# Reviewing an antibody Fv against a DUF739 family protein

The starting design is an antibody Fv of 238 residues, modelled against a bacterial DUF739 family protein or possibly one domain of it.

Target sequence: MCEKIIFDYSKLKGKIIEKFKTQGNFAAANQLSDRSMSLKLNNGIGLSQEEILKWCKLLDIEISDIPVYFFIQKVSKTKLSREDT

Starting design: VH: QVQLVQSGAEVKKPGASVKVSCKASGYTFTSYIISWVRQAPGQGIEWMGWILPGYGLKNYAQKVQGRVTMTTDRSTSTAYMDLRSLRSDDTAVYYCARFGSSRRGRRLSYTGMKVWGQGTTVTVSS VL: DVVMTQSPLSLPVTLGQPASISCRSSQSDPDNKLRKPINWFQQRPGQSPRRLIYKGSNRDSGVPDRFSGSGSGTDFTLKISRVEAEDVGFYYCMQQSIDNGTFGGGTKVEIK

The predicted pose of the binder on its target:
């Protein structure tokens, strides 16, 4: 049973590498630790509205592309627990 | 077919509020940004803001910041624009517009305002 | 903050002749590294706006090939290679950033 929306950040990760060369460089530009950045990009913690808008500016992402970079849902059922039966 | 259908014309007094609806059909409501614009009689088009349904992500034009609230209802696929403390210069036709998309191979990208509602006339009589 | 200035404000044209509408943004990327999306819209009398051009030069499906968009930086142009009677109406450029959106003031195209 799905309790949490999981987003596919593959395109966002690609854009980060294109513009900043590493996730670590992008984390530094955002005053985030490497761990915090990894957690955000792996759906461990969420992105705030303020972060999404800030990241769009840093990465030159147009408003029209926000859904493609930030809101593509993964097919999510493969990792969720199920009742024994 | 993608379609945006707006609520009917409104007549209001200064100081009141108006809430315009924009019912979307023919697509996945939470996948596309909806923008709101307005056009005063005989004037050009003024942008008011945008909202991505279902995720709380939105931004408002500075000129209407503090007086506007944009919301959505996923169960009815409807976007709303609520404008408060109305003034006579808020008299306009209000439009919702959904961003478009294009496909190149398997790659989907979004293209800015493309699909427009029919407009909602709001008259604020002084 | 961003102002989009269109010229001319009124454009009387002869049927079959070209028309050109300019749009200038008050703000650009100083390093010419930030791309700003621009759209062009047509509004026929009594109708909702209709998008003609997106992302500077891409024509929407169903838009006749006599319409073309060009430009970069702060200067953008919509051209109609041969004006037809159905092209009468208002034309608007629009530039959208993440936290702002601005339409130009509009250009009225009419047949003289």
């Amino acid at each position: 049973m799905c309790e949490k929306i999981i987003f596919d950040y593959s395109k966002l990760k690609g854009k980060i590498i294109e513009k900043f060369k590493t996730q670590g460089n992008f984390a530094a530009a955002n005053q985030l630790s490497d761990r915090s950045m990894s957690l955000k990009l792996n759906n461990g913690i969420g992105l705030s509205q303020e972060e999404i808008l800030k990241w769009c500016k840093l990465l030159d992402i147009e408003i029209s592309d926000i859904p493609v970079y930030f809101f593509i849902q993964k097919v999510s059922k493969t990792k969720l627990s199920r009742e024994d039966t | 077919q993608v379609q945006l259908v707006q609520s009917g014309a409104e007549v209001k007094k200064p100081g009141a509020s108006v809430k315009v609806s924009c019912k979307a059909s023919g697509y996945t409501f939470t996948s596309y940004i909806i923008s709101w614009v307005r056009q005063a009689p005989g004037q050009g088009i003024e942008w008011m803001g945008w909202i991505l349904p279902g995720y709380g992500l939105k931004n408002y034009a500075q000129k209407v910041q503090g007086r506007v609230t944009m919301t959505t209802d996923r169960s009815t696929s409807t976007a709303y624009m609520d404008l408060r403390s109305l003034r006579s210069d808020d008299t306009a036709v209000y439009y919702c517009a959904r961003f478009g998309s294009s496909r190149r191979g398997r790659r989907l990208s979004y293209t800015g305002m493309k699909v427009w509602g029919q407009g909602t006339t709001v008259t604020v009589s002084s | 903050d961003v102002v989009m200035t269109q010229s001319p404000l009124s454009l009387p044209v002869t049927l079959g002749q070209p028309a050109s509408i300019s749009c200038r943004s008050s703000q650009s990327d100083p390093d010419n590294k930030l791309r700003k999306p621009i759209n062009w819209f047509q509004q026929r009398p009594g109708q909702s706006p209709r998008r003609l051009i997106y992302k500077g030069s891409n024509r929407d499906s169903g838009v006749p090939d006599r319409f073309s968009g060009s430009g970069s930086g702060t200067d953008f142009t919509l051209k109609i290679s041969r004006v037809e009677a159905e092209d009468v109406g208002f034309y608007y450029c629009m530039q959208q950033s993440i936290d702002n959106g601005t339409f130009g003031g509009g250009t009225k195209v009419e047949i003289k």

Numbering runs sequentially along each chain and follows no antibody scheme. Every structure here is a computed model of the complex, and every outcome is a prediction drawn from such models, not a measurement.

The Fv sits on a largely helical patch of the target. Heavy-chain CDR-H2 lays Trp50, Leu52, Tyr55 and Leu57 over a nonpolar surface that includes target Leu53, Ile66 and Phe71. Residues from both chains surround target Ile63, and light-chain Asp99 forms a salt bridge with target Lys57. Each design is made from, and compared with, the best one so far, called the working design.

## Light-chain Arg35Asn

Arg35, in CDR-L1, only grazes target Glu62. With asparagine there, the design ranks about the same and is not kept. Asn35 has no lasting contact, which suggests that the arginine's charge contributes little at this edge.

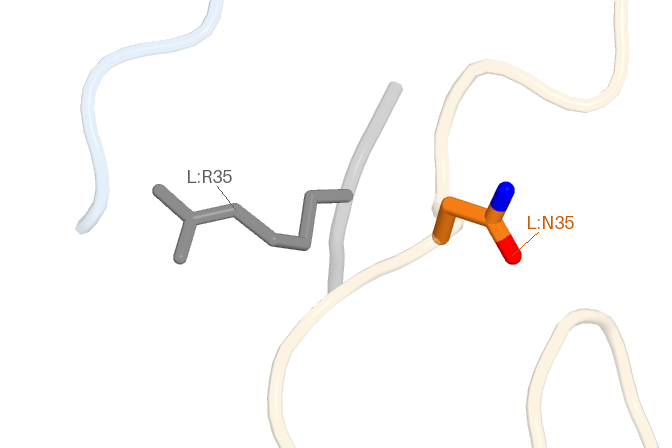
Light-chain Arg35Asn, with no target residue near enough to draw; close-ups show old side chains in gray, new ones in orange and target residues in blue. These views use one predicted model apiece and draw its polar contacts as dashes; a bond that most other predictions lack is treated as absent in the text.

## Light-chain Leu34Phe and Arg35Met

Leu34 has no stable contact, while Arg35 brushes target Glu62. Replacing both leaves the modelled interface about as good as before, and the starting design stays. Phe34 just reaches target Asp60, Met35 holds nothing, and heavy-chain Arg98 gains a salt bridge to target Asp84. Greasy side chains probably find little to bury beside these acidic residues.

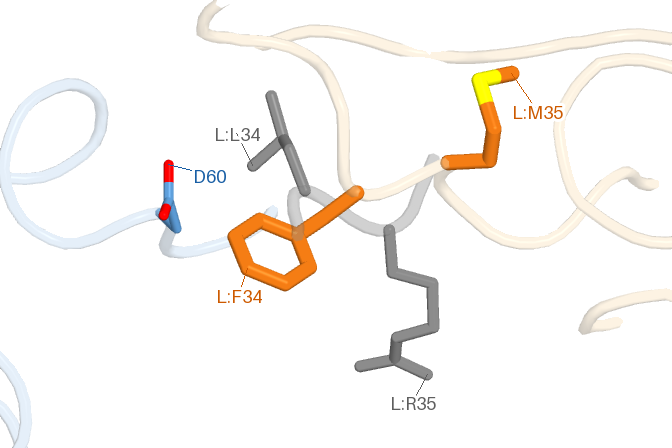
Light-chain Leu34Phe and Arg35Met, shown with target Asp60.

## Heavy-chain Leu57Lys and light-chain Leu34Gly

Heavy-chain Leu57 packs against target Gln49, Ile52, Leu53, Ile66 and Phe71, whereas light-chain Leu34 makes no consistent contact. The design ranks worse and is dropped. The model cannot place it reliably on the target. Burying a lysine in a nonpolar patch is the likelier cause, though the glycine could also loosen CDR-L1, and the two effects are not separated.

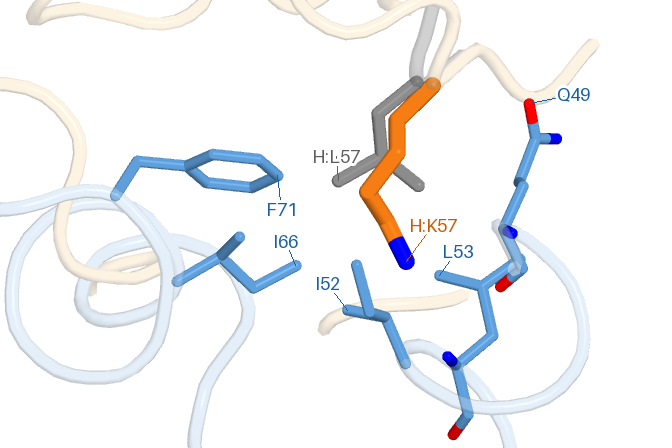
Heavy-chain Leu57Lys, shown with target Gln49, Ile52, Leu53, Ile66 and Phe71.

## Heavy-chain Ser109Ala

Ser109, in CDR-H3, lies just within reach of target Asp65. By the model, the alanine design is about as likely to bind, so the working design stands. The faint contact disappears, and the hydroxyl appears dispensable.

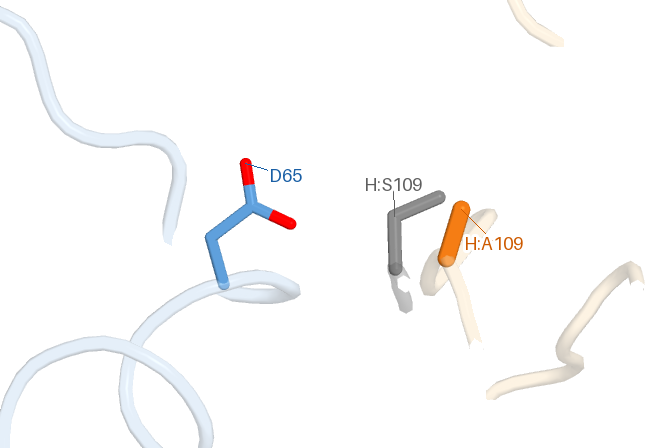
Heavy-chain Ser109Ala beside target Asp65.

## Light-chain Gln96Phe

Gln96, in CDR-L3, rests against target Ile63. Phenylalanine improves the modelled interface, and this becomes the working design. The ring packs against both Ile63 and Glu62, and light-chain Lys55 gains a salt bridge to target Asp65, although light-chain Ile98 loses target Leu53 and Ile63. An aromatic face probably covers the isoleucine better than a polar amide does.

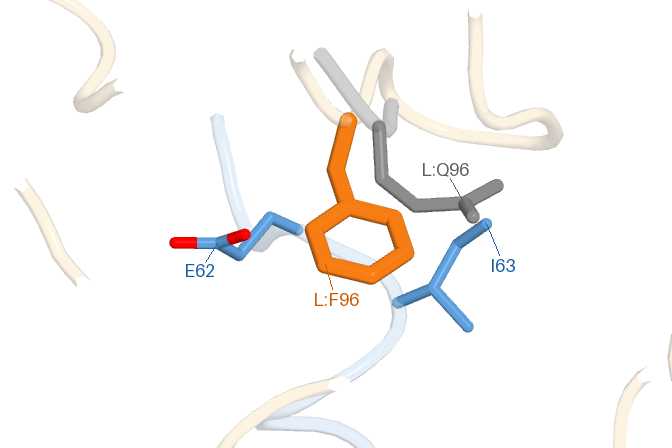
Light-chain Gln96Phe with target Glu62 and Ile63.

## Light-chain Asn100Thr

Further along CDR-L3, Asn100 skims target Ile63. The substitution makes no real difference to the ranking and is not carried forward. Threonine touches Ile63 just as lightly, so either small polar residue seems adequate.

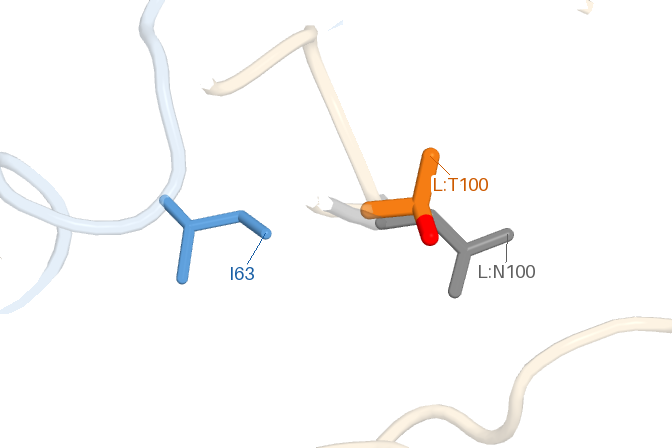
Light-chain Asn100Thr near target Ile63.

## Heavy-chain Leu52Tyr and Tyr110Gln

In the working design, Leu52 of CDR-H2 packs against target Phe71, and Tyr110 of CDR-H3 against target Pro67. The new design is more likely to bind, by the model, and both substitutions are kept. Tyr52 spans Pro67 and Phe71, Gln110 retains Pro67, and light-chain Ser97 gains a hydrogen bond with target Ile63, backbone to backbone. Aromatic rings stack well on proline, and the slimmer glutamine may make room, but this comparison cannot divide the credit.

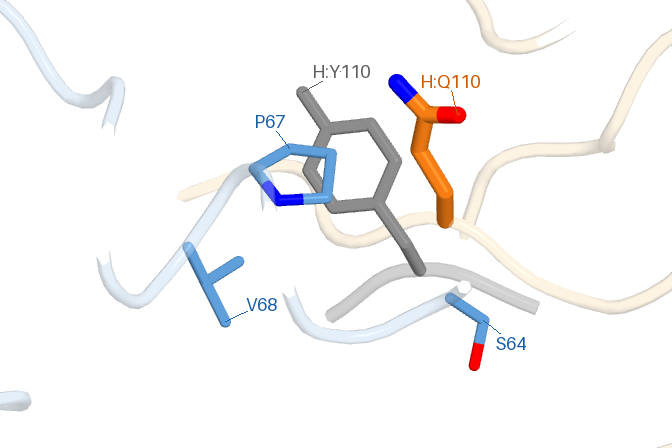
Heavy-chain Tyr110Gln with target Ser64, Pro67 and Val68.

## Heavy-chain Phe99His

Phe99, in CDR-H3, lies against target Ile63 and Ser64. With histidine the modelled interface deteriorates, and phenylalanine stays. His99 keeps no firm contact and the Fv shifts. Heavy-chain Ile33, Trp47 and Trp50 each lose a packing partner, and new contacts from heavy-chain Tyr52, Tyr55 and Gln110 do not compensate. A smaller, more polar ring is probably a poor cover for Ile63.

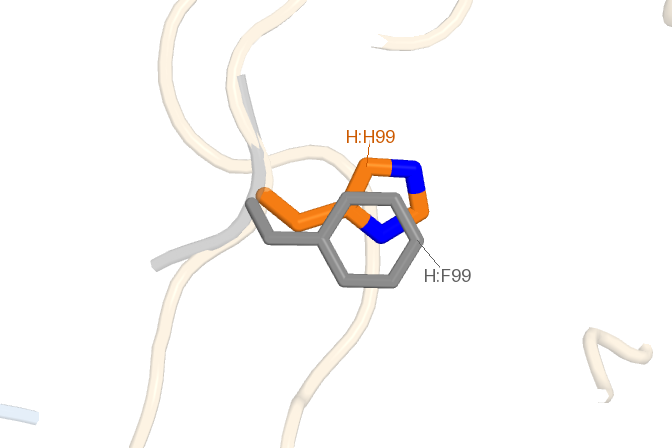
Heavy-chain Phe99His, with no target residue close enough to appear.

## Heavy-chain Tyr52Leu and Ser101Thr

Tyr52 covers target Pro67 and Phe71, while Ser101 of CDR-H3 hydrogen-bonds with target Asp84. Changing both gives a design that ranks worse and is set aside. Leu52 reaches only Phe71, and Thr101 leaves Asp84 to brush target Ser64 and Asp65. The pose moves, breaking the backbone bond from light-chain Ser97. This fits a useful role for Tyr52, but the threonine could also be responsible.

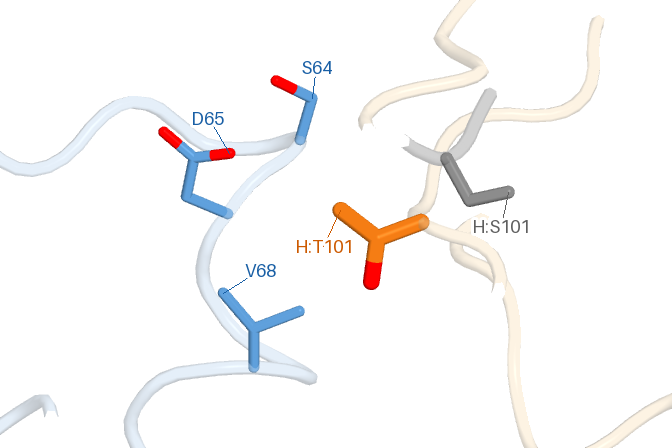
Heavy-chain Ser101Thr with target Ser64, Asp65 and Val68.

## Heavy-chain Arg107Asn

Arg107, in CDR-H3, here forms a salt bridge with target Asp8 and packs against target Ile72. The asparagine design ranks level with the working design, which is retained. Both contacts vanish, so this probably exposed ion pair seems to be worth little.

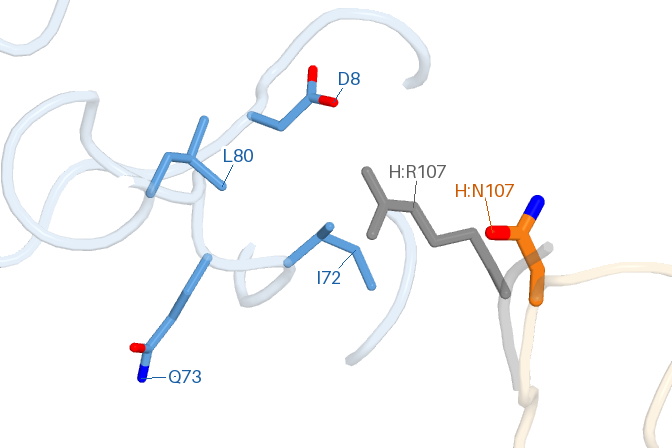
Heavy-chain Arg107Asn with target Asp8, Ile72, Gln73 and Leu80.

## Light-chain Asp60Ala

Light-chain Asp60, in CDR-L2, has no regular partner on the target. Alanine makes binding less likely, by the model, and is not adopted. It makes no contact either, while heavy-chain Trp47 loses its packing on target Ile63. The local contacts do not explain the result.

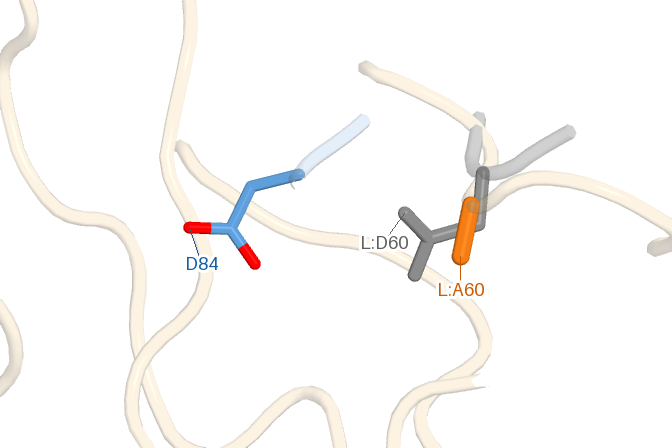
Light-chain Asp60Ala, shown with target Asp84.

## Heavy-chain Ile33Thr

Ile33, in CDR-H1, packs against target Ile63 and Pro67. The threonine design ranks far worse and is discarded. Thr33 holds neither residue, the Fv shifts, and light-chain Ser97 loses its backbone bond to Ile63. Threonine keeps the branched shape but is shorter and polar, so nonpolar reach is probably what this position supplies.

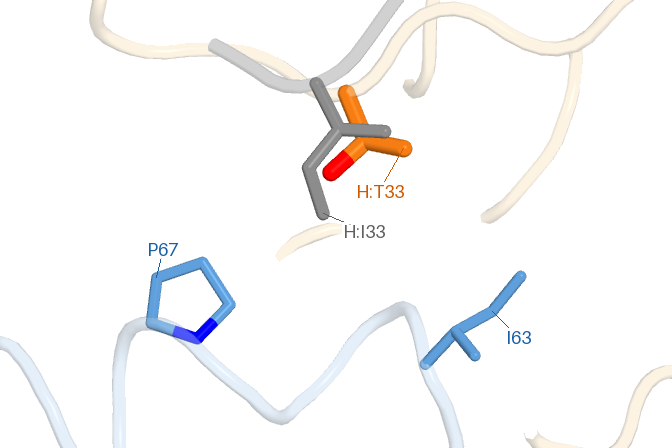
Heavy-chain Ile33Thr with target Ile63 and Pro67.

## Heavy-chain Trp50Arg

Trp50, in CDR-H2, covers target Leu53, Ile63 and Ile66. With arginine the modelled interface deteriorates sharply, so tryptophan stays. No dependable pose emerges. The likely reason is that a broad, rigid ring gives way to a flexible charged chain among three aliphatic residues that cannot offset its charge.

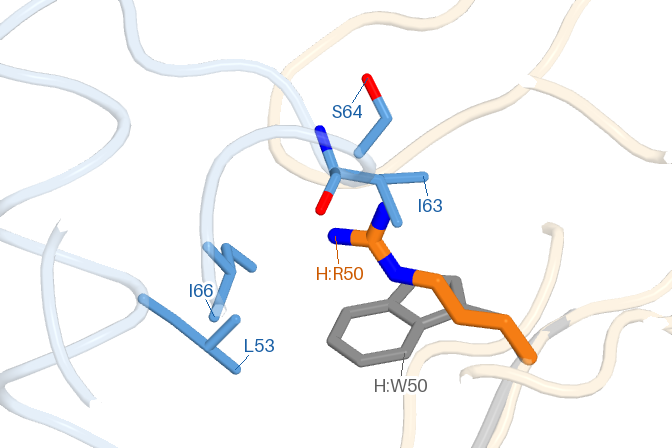
Heavy-chain Trp50Arg with target Leu53, Ile63, Ser64 and Ile66.

## Light-chain Ile98Val

Ile98, in CDR-L3, now rests on target Cys56 and Lys57. The valine design ranks better and takes over as the working design. Val98 keeps Lys57 and exchanges Cys56 for target Asp60 and Ile61. Being one carbon smaller may let it settle closer to this target loop while staying nonpolar.

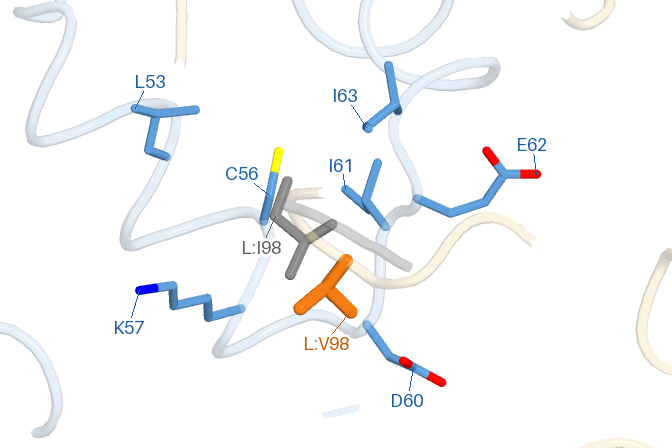
Light-chain Ile98Val with nearby target residues, including Cys56, Lys57, Asp60 and Ile61.

## Heavy-chain Gln110Tyr

Gln110 packs against target Pro67, and this substitution restores the starting tyrosine alone. By the model, the design is less likely to bind, so glutamine remains. Tyr110 touches both Pro67 and Val68, yet the extra contact brings no benefit. Glutamine is therefore preferred in its own right in this setting, perhaps because a second ring crowds heavy-chain Tyr52 around Pro67.

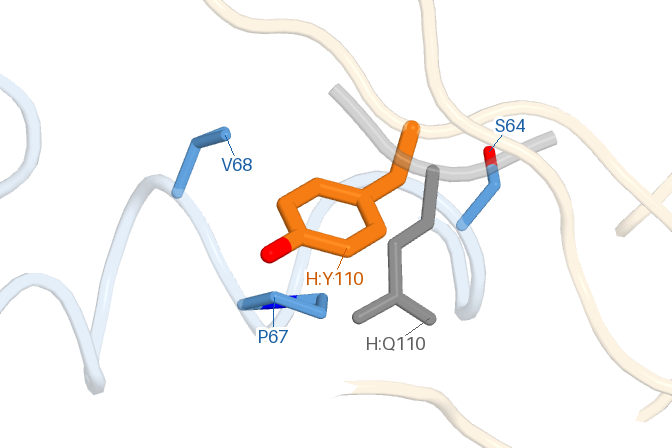
Heavy-chain Gln110Tyr with target Ser64, Pro67 and Val68.

## Light-chain Asp31Asn

Asp31, in CDR-L1, makes no sustained contact with the target. Swapping its acid for an amide gives a design that ranks worse and is not kept. Asn31 also stays clear of the target, so contacts offer no explanation, though loop shape or overall charge might matter.

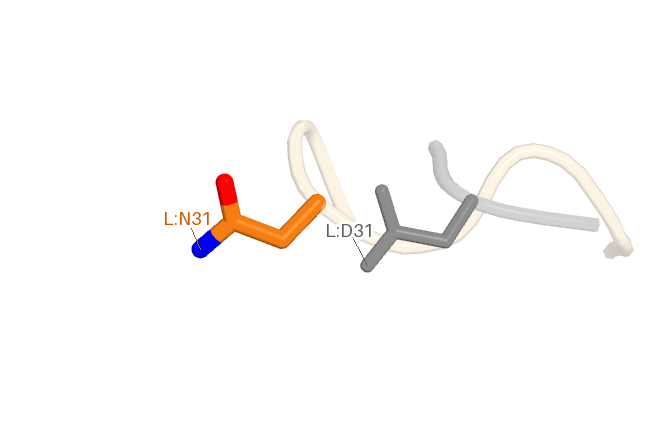
Light-chain Asp31Asn, with no target residue within drawing range.

## Light-chain Pro37Arg

Pro37, in CDR-L1, lightly touches target Glu62. The arginine design is far less likely to bind, by the model, and proline stays. Arg37 forms a salt bridge with target Asp60 and packs against Glu62, but the pose shifts. Light-chain Phe96 loses target Glu62, Val98 loses target Asp60, and light-chain Lys33 ends up near the like charges of target Lys15 and Lys19. Proline probably holds a loop shape worth more than the new ion pair.

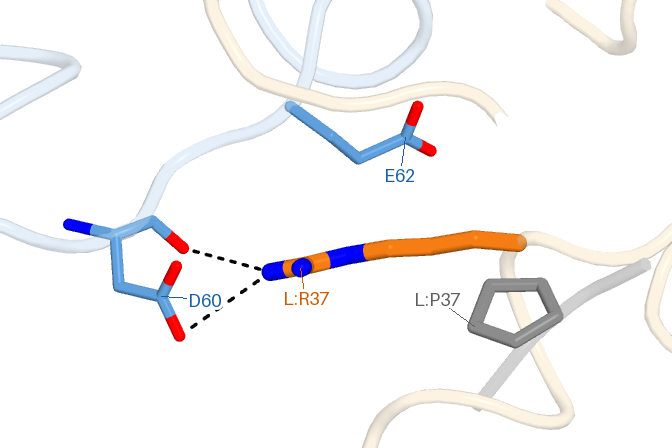
Light-chain Pro37Arg with target Asp60 and Glu62.

## Heavy-chain Leu108Lys and Ser109Ile

These CDR-H3 neighbours both just graze target Val68. With the two substitutions, the modelled interface deteriorates and the working design is retained. Lys108 has no stable contact, Ile109 brushes target Asp65, and the Fv moves, with heavy-chain Arg104 gaining a salt bridge to Asp65. Added charge or bulk may rearrange the loop, but neither substitution can be singled out.

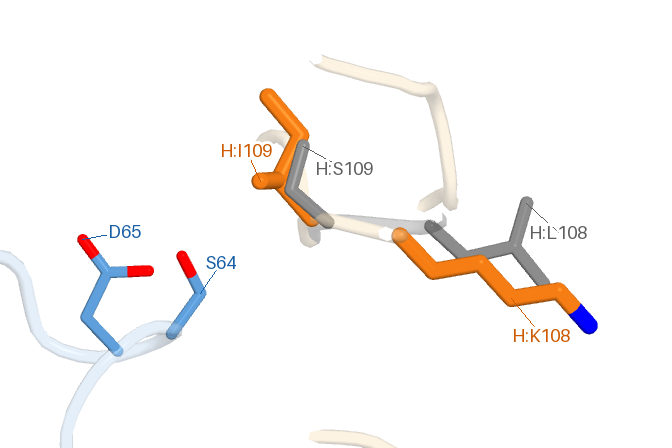
Heavy-chain Leu108Lys and Ser109Ile with target Ser64 and Asp65.

## The resulting design

The best design carries heavy-chain Leu52Tyr and Tyr110Gln with light-chain Gln96Phe and Ile98Val. It ranks far better than the start, although its predicted interface is only moderately confident.

Final sequence: VH: QVQLVQSGAEVKKPGASVKVSCKASGYTFTSYIISWVRQAPGQGIEWMGWIYPGYGLKNYAQKVQGRVTMTTDRSTSTAYMDLRSLRSDDTAVYYCARFGSSRRGRRLSQTGMKVWGQGTTVTVSS VL: DVVMTQSPLSLPVTLGQPASISCRSSQSDPDNKLRKPINWFQQRPGQSPRRLIYKGSNRDSGVPDRFSGSGSGTDFTLKISRVEAEDVGFYYCMQFSVDNGTFGGGTKVEIK

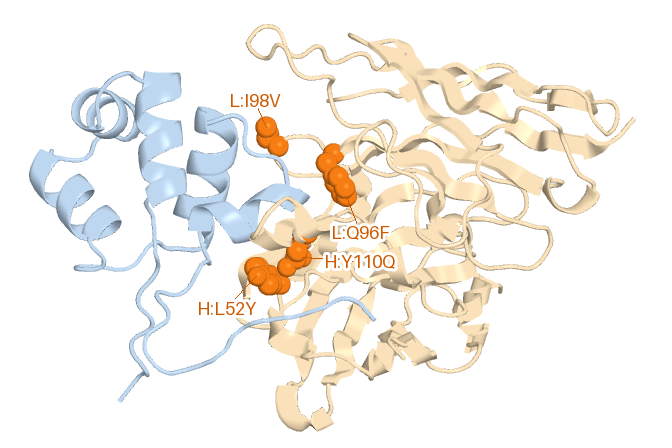
The whole final complex, with the target in pale blue, the binder in pale orange and side chains that differ from the start as orange spheres.

## What this target wants from a binder

The predictions favor nonpolar cover for target Leu53, Ile63, Ile66, Pro67 and Phe71. On the heavy chain, that means a broad aromatic ring at Trp50, an aliphatic side chain at Ile33 and a nonpolar ring at Phe99. Leu57 and Tyr52 also look worth keeping, though each was changed only alongside another residue. At heavy-chain position 110, glutamine is preferred to tyrosine.

On the light chain, the predictions favor aromatic Phe96 against target Ile63 and compact Val98 beside target Lys57 and Ile61. The hydrogen bond from heavy-chain Tyr55 to target Gln73 and the salt bridge from light-chain Asp99 to target Lys57 appear in both the starting and final designs, but neither was tested.

The models argue against putting charged or more polar side chains into the nonpolar centre, and against trading light-chain Pro37 for a salt bridge. Light-chain Asp31 and Asp60 are best left in place despite their lack of contacts. Peripheral salt bridges are a poor guide here, since losing one costs little and gaining one can accompany a worse design.